The nanobody covered a largely helical surface of a bacterial PIN domain-containing protein, where aromatic and other nonpolar side chains lay between charged residues and short loops.

Target sequence: MILVDTNIIIDFWKQPSEKYKKVFMNEDIAICGIVIAELIHGAKTEKEIKKIIEALDCFTFLNISEKDWFEIGKLLNKLKNKGLNFPFQDGVLSYLAIKNNFAIWTNDKHFDLIQKNIQKLKIYKID

Starting nanobody sequence: QVQLQESGGGLVQAGGSLRLSCAASGNLSRILSMGWYRQAPGKEREFVASIFMGIPTFYADSVKGRFTISRDNAKNTVYLQMNSLKPEDTAVYYCAVQKSISSSSRGLQTYWGQGTQVTVSS

Residues are numbered sequentially along each chain, without an antibody numbering scheme, and all mutations are in the binder. Every structure and binding outcome here was computed, and none was measured. Each design was built on and compared with the parent sequence, meaning the best one up to that point.

Design 1 carried F52D/S103D. Phe52, in CDR2, had packed against the target's Phe12, Lys21 and Met25, while Ser103, in CDR3, only grazed target Thr60. Predicted binding was reduced, and no reliable pose emerged. Burying a carboxylate among nonpolar groups is costly, which may explain this, although the two mutations were not separated.

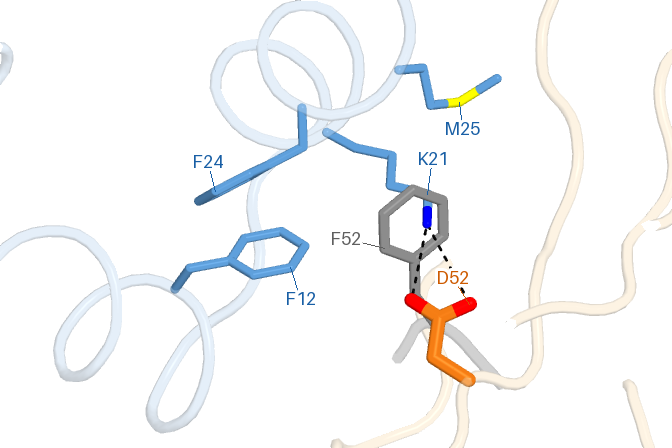
F52D is shown with target Phe12, Lys21, Phe24 and Met25, the old side chain in gray, the new one in orange and target residues in blue. The close-ups each come from a single predicted structure, whose polar contacts are dashed; the text counts only contacts that most of the models share.

Design 2 paired F52M/G54L, replacing the same ring and a CDR2 glycine that brushed target Lys51. The modelled interaction got weaker, and the binder could not be placed with confidence. Flexible methionine may have been a poor substitute for a flat ring, or leucine too bulky for the glycine's place.

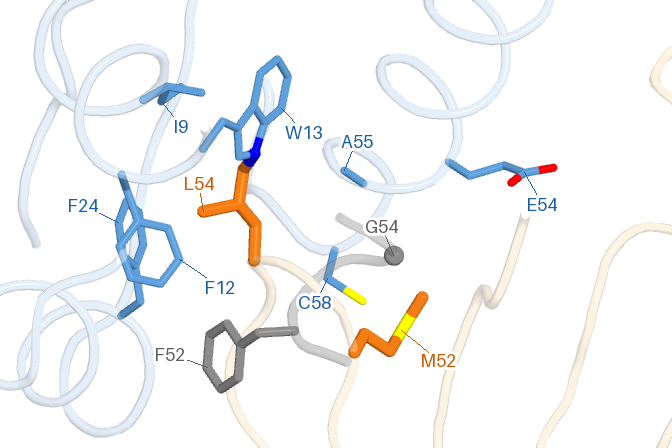
F52M/G54L is shown with target residues including Phe12, Trp13, Phe24 and Glu54.

Design 3 introduced I55F/F58W in CDR2. Ile55 had rested on target Trp13, and Phe58 had spanned the target's Phe12, Pro16, Ser17, Glu18 and Lys21. This design came out behind in the prediction, again without a dependable pose. Either of the larger rings could have been hard to accommodate.

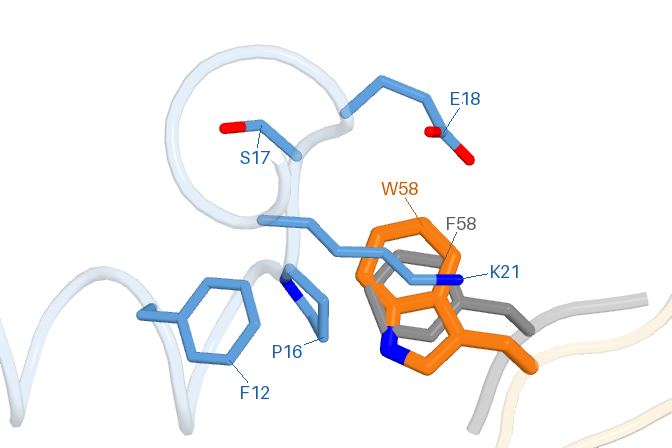
F58W is shown with target Phe12, Pro16, Ser17, Glu18 and Lys21.

Design 4 combined G54A/S103T, at positions in faint contact with target Lys51 and Thr60, respectively. Predicted binding improved, and this became the parent sequence. Ala54 packed against target Glu54, which also gained a salt bridge to the binder's framework Arg71. Thr103 only skimmed the target's Met1, Asp28 and Thr60. A methyl group at position 54 plausibly filled a space too small for leucine, though threonine may have contributed.

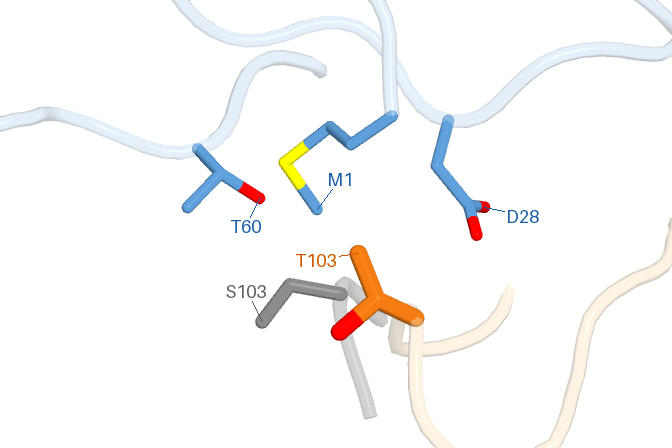
S103T is shown with target Met1, Asp28 and Thr60.

Design 5 tested P56S/R106K. Pro56, in CDR2, had packed on the target's Phe12, Trp13 and Pro16, and Arg106, in CDR3, had just reached target Asp28. Predicted binding was essentially unchanged, so the parent sequence stayed. Ser56 kept the Phe12 and Pro16 contacts but lost Trp13, while Lys106 formed a salt bridge with target Glu27. The effects may have cancelled, or both may have been small.

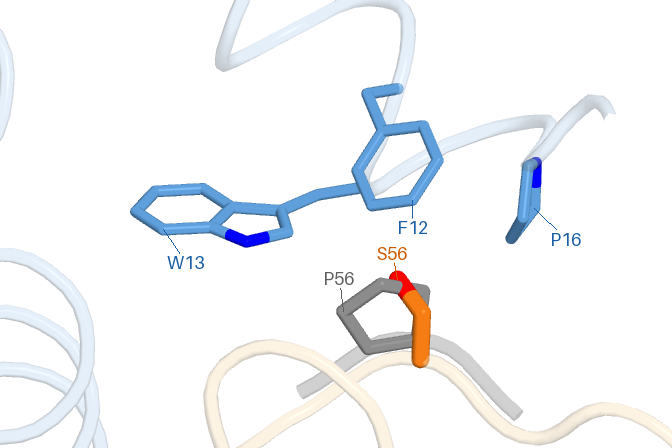
P56S is shown with target Phe12, Trp13 and Pro16.

Design 6 made the mutations I55R/P56A. In the parent sequence, Ile55 lay against the target's Trp13, Lys51 and Ile52, and Pro56 against its Phe12, Trp13 and Pro16. The modelled interaction got stronger, and both mutations were carried forward. Arg55 still packed on Trp13 and Lys51 and added a salt bridge to target Glu48, while Ala56 retained Phe12 and Pro16. The binder's Met53 gained a backbone hydrogen bond to target Trp13, and its Arg30 packed on target Asp57 and Cys58. Arginine probably suited this spot because its hydrocarbon stem could pack while its charged tip reached the acid.

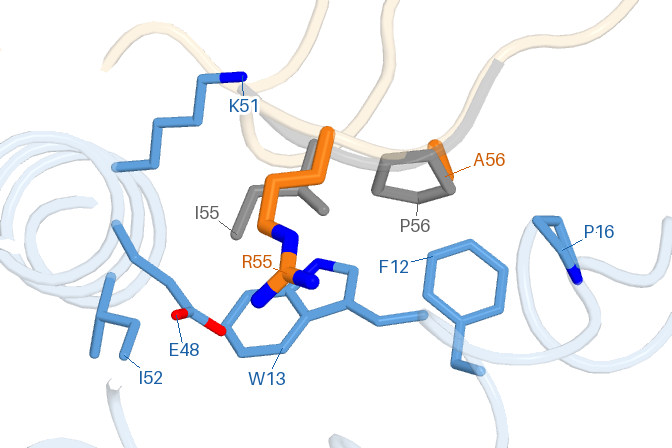
I55R/P56A is shown with target Phe12, Trp13, Pro16, Glu48, Lys51 and Ile52.

Design 7 contained F58I/S100T, changing the ring that covered five target residues and a CDR3 serine that packed on target Cys58. It finished about level in the prediction and was not adopted. Ile58 kept the target's Phe12, Pro16 and Lys21 but gave up Ser17 and Glu18. Thr100 still packed on Cys58 and added a hydrogen bond to its backbone. Isoleucine may have preserved the most useful nonpolar packing, or threonine may have offset a loss.

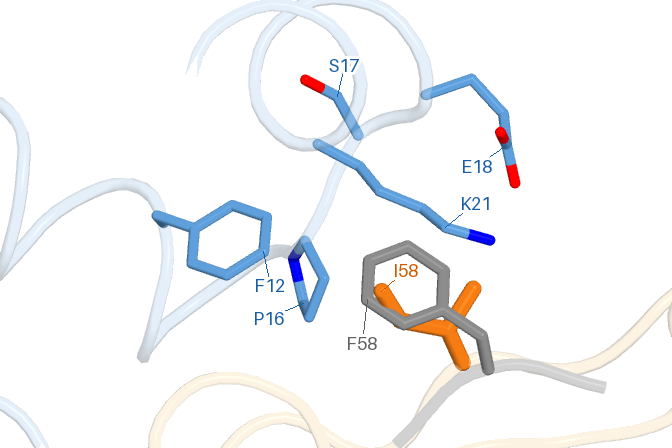
F58I is shown with target Phe12, Pro16, Ser17, Glu18 and Lys21.

Design 8 brought together R55K/R106K. Arg55 had packed on target Trp13 and Lys51 and paired with Glu48, whereas Arg106 now had no consistent partner on the target. The result was expected to be a stronger binder and became the parent sequence. Lys55 made the same contacts as arginine, and Lys106 made no lasting ones, so the contacts did not explain the gain.

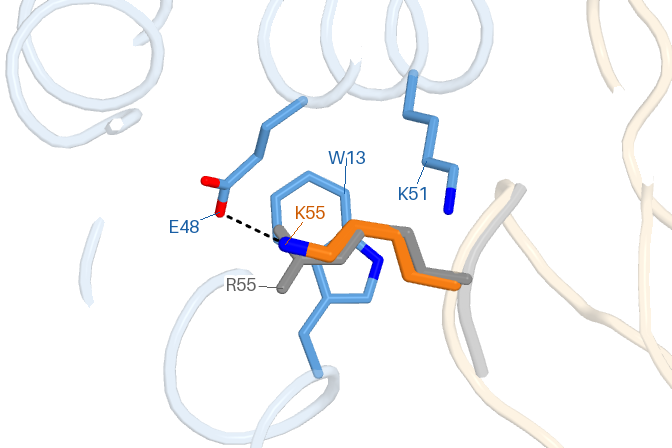
R55K is shown with target Trp13, Glu48 and Lys51.

Design 9 altered CDR1 with S29Y/L32Q. Ser29 had lightly touched target Asp57, and Leu32 had packed on target Met25 and Cys58. Predicted binding was reduced. Tyr29 packed on Asp57, and Gln32 hydrogen-bonded to the backbone of target Phe24, but leucine's packing disappeared. The binder's Arg30 also lost hydrogen bonds to target Asp57 and Cys58, and its Leu108 lost target Met25. The new contacts apparently could not repay these losses.

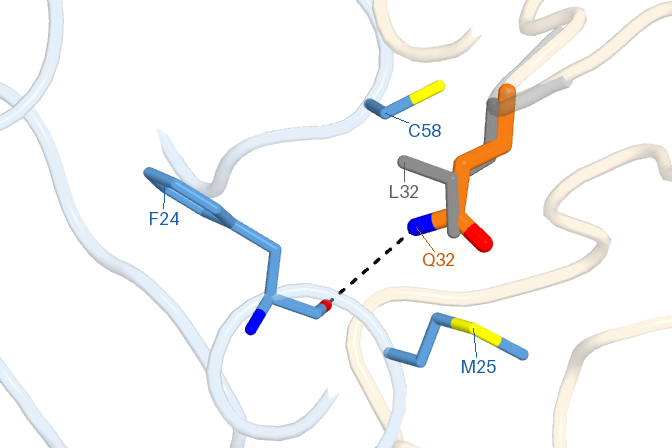
L32Q is shown with target Phe24, Met25 and Cys58.

Design 10 carried F58N/S104Y. Phe58 had covered target Phe12 and the stretch around Pro16 to Lys21, while Ser104, in CDR3, sat at the fringe of target Asp28. The modelled interaction got much weaker. Asn58 merely grazed Lys21, Tyr104 remained marginal, and binder Arg30 lost a hydrogen bond to the backbone of target Asp57. The likeliest cause was the loss of nonpolar coverage, which isoleucine had partly maintained.

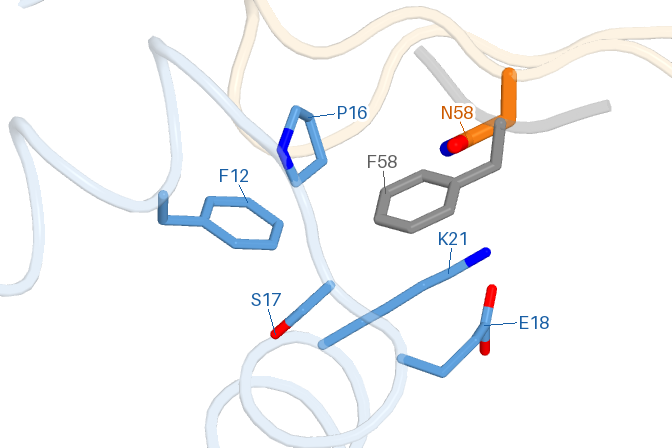
F58N is shown with target Phe12, Pro16, Ser17, Glu18 and Lys21.

Design 11 introduced T57F/S100V. Thr57, in CDR2, had made only glancing contact with target Pro16, and Ser100 had packed on target Cys58. This design came out ahead in the prediction and became the parent sequence. Both new residues made the same contacts as the old ones, leaving the gain unexplained. Valine may have offered the cysteine a better nonpolar surface, but its effect was not isolated from that of Phe57.

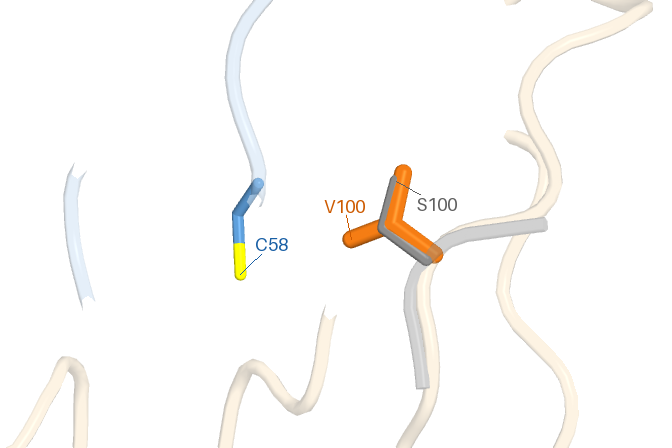
S100V is shown with target Cys58.

Design 12 paired A56N/S105K. Ala56 had sat against target Phe12 and Pro16, and the backbone of Ser105, in CDR3, had hydrogen-bonded to target Asp28. Predicted binding fell sharply. Lys105 kept that bond, and Asn56 added packing on target Trp13 and a hydrogen bond to its backbone. However, binder Met53 lost its own bond to Trp13, binder Leu32 left target Cys58, and binder Ala54 shifted from target Lys51 to Glu54 and Ala55. Asparagine may have displaced the loop at a site that accepted the more compact proline, serine and alanine.

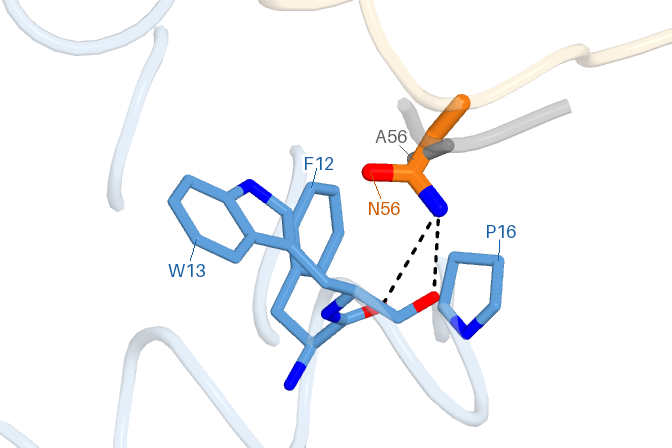
A56N is shown with target Phe12, Trp13 and Pro16.

Design 13 tested F57A/F58T, removing one ring that brushed target Pro16 and another that lay across the target's Phe12, Pro16, Ser17, Glu18 and Lys21. It was expected to be a much weaker binder. Ala57 still brushed Pro16. Thr58 packed on Pro16 and Lys21 and hydrogen-bonded to the lysine, but no longer reached Phe12. As with asparagine, a small polar residue seemed unable to cover this patch, although losing Phe57 may also have mattered.

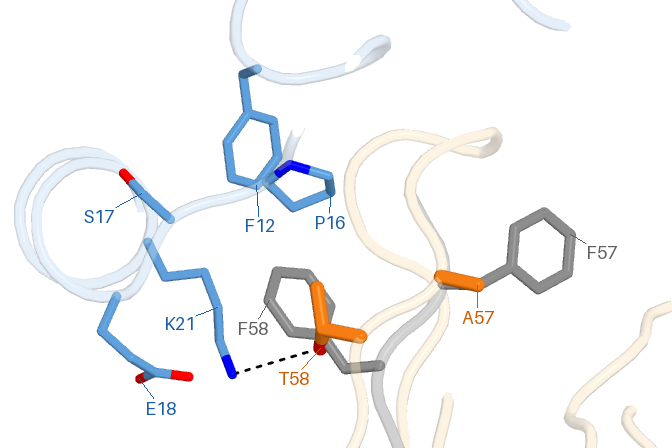
F57A/F58T is shown with target Phe12, Pro16, Ser17, Glu18 and Lys21.

Design 14 combined F52L/L108R. Phe52 had by now been packing on the target's Phe12, Lys21, Phe24 and Met25, and Leu108, in CDR3, on Met25. The design fell behind in the prediction. Leu52 lost Phe24, and binder Leu32 lost target Cys58. Arg108 traded its packing for hydrogen bonds to the backbone of target Met25 and Glu27 and a salt bridge with Asp28. Exposed polar contacts, which compete with water, probably did not compensate for the thinner nonpolar packing.

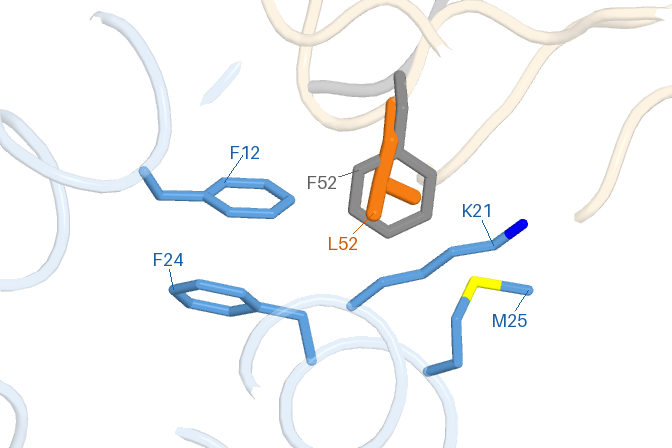
F52L is shown with target Phe12, Lys21, Phe24 and Met25.

Design 15 made the mutations K55I/V100L. Lys55 had packed on target Trp13 and Lys51 and paired with Glu48, while Val100 had rested on target Cys58. The modelled interaction weakened greatly. Ile55 and Leu100 kept the packing, but the salt bridge vanished, as did the hydrogen bonds from binder Arg30 to target Cys58 and from binder Met53 to target Trp13. This supported the value of a positive charge at position 55, though leucine may also have been too large at 100.

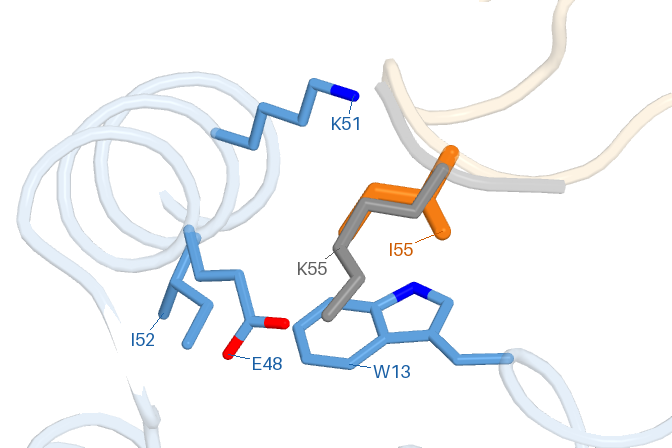
K55I is shown with target Trp13, Glu48, Lys51 and Ile52.

Design 16 contained F52D/M53W. Phe52 had packed on the target's Phe12, Lys21, Phe24 and Met25. Met53 had contacted its Phe12, Phe24 and Phe59 and made the backbone hydrogen bond to Trp13. Predicted binding was greatly reduced, and no credible pose was found. A buried charge beside a much bulkier ring probably disrupted the nonpolar center of the interface.

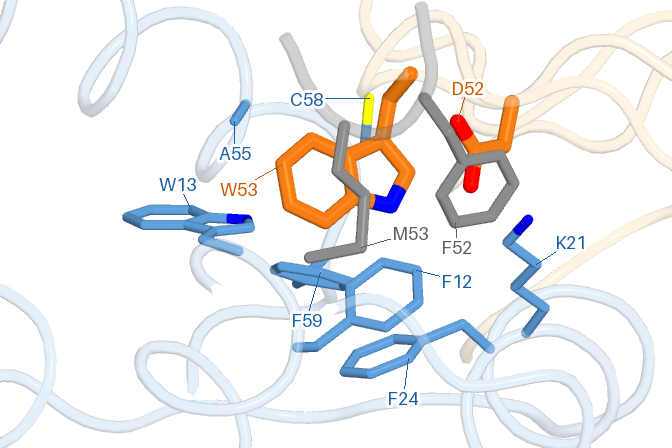
F52D/M53W is shown with target residues including Phe12, Trp13, Phe24, Met25 and Phe59.

The best sequence overall was design 11, which differed from the start by G54A/I55K/P56A/T57F/S100V/S103T/R106K. It came out far ahead of the starting nanobody in the prediction, with a moderately confident modelled interface.

Final sequence: QVQLQESGGGLVQAGGSLRLSCAASGNLSRILSMGWYRQAPGKEREFVASIFMAKAFFYADSVKGRFTISRDNAKNTVYLQMNSLKPEDTAVYYCAVQKVISTSSKGLQTYWGQGTQVTVSS

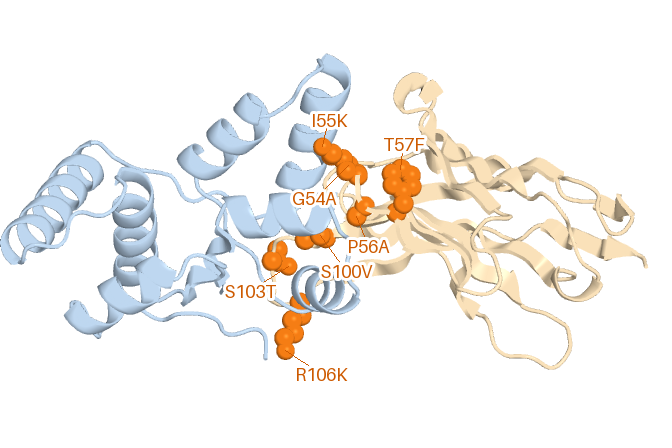
The whole final complex is shown with the target in pale blue, the binder in pale orange and the side chains that differ from the start as orange spheres.

Because mutations came in pairs, preferences at single positions remain inferences. The predictions favored a nonpolar CDR2 core, with binder Phe52 and Met53 against target Phe12 and Phe24, and a sizeable nonpolar residue at binder position 58, phenylalanine or perhaps isoleucine, over target Phe12, Pro16 and Lys21. They favored small residues at binder positions 54 and 56, and between them a long, positive side chain that packed on target Trp13 and paired with Glu48.

Around this core, the best model placed binder Leu32 and Leu108 on target Met25 and binder Val100 on target Cys58. Binder Arg30, Arg71 and Ser105 supplied polar links to target Asp57, Glu54 and Asp28, respectively. The predictions argued against replacing binder Phe52, adding bulk at 53, 54 or 56, placing tryptophan or small polar residues at 58, and trading nonpolar packing for extra hydrogen bonds.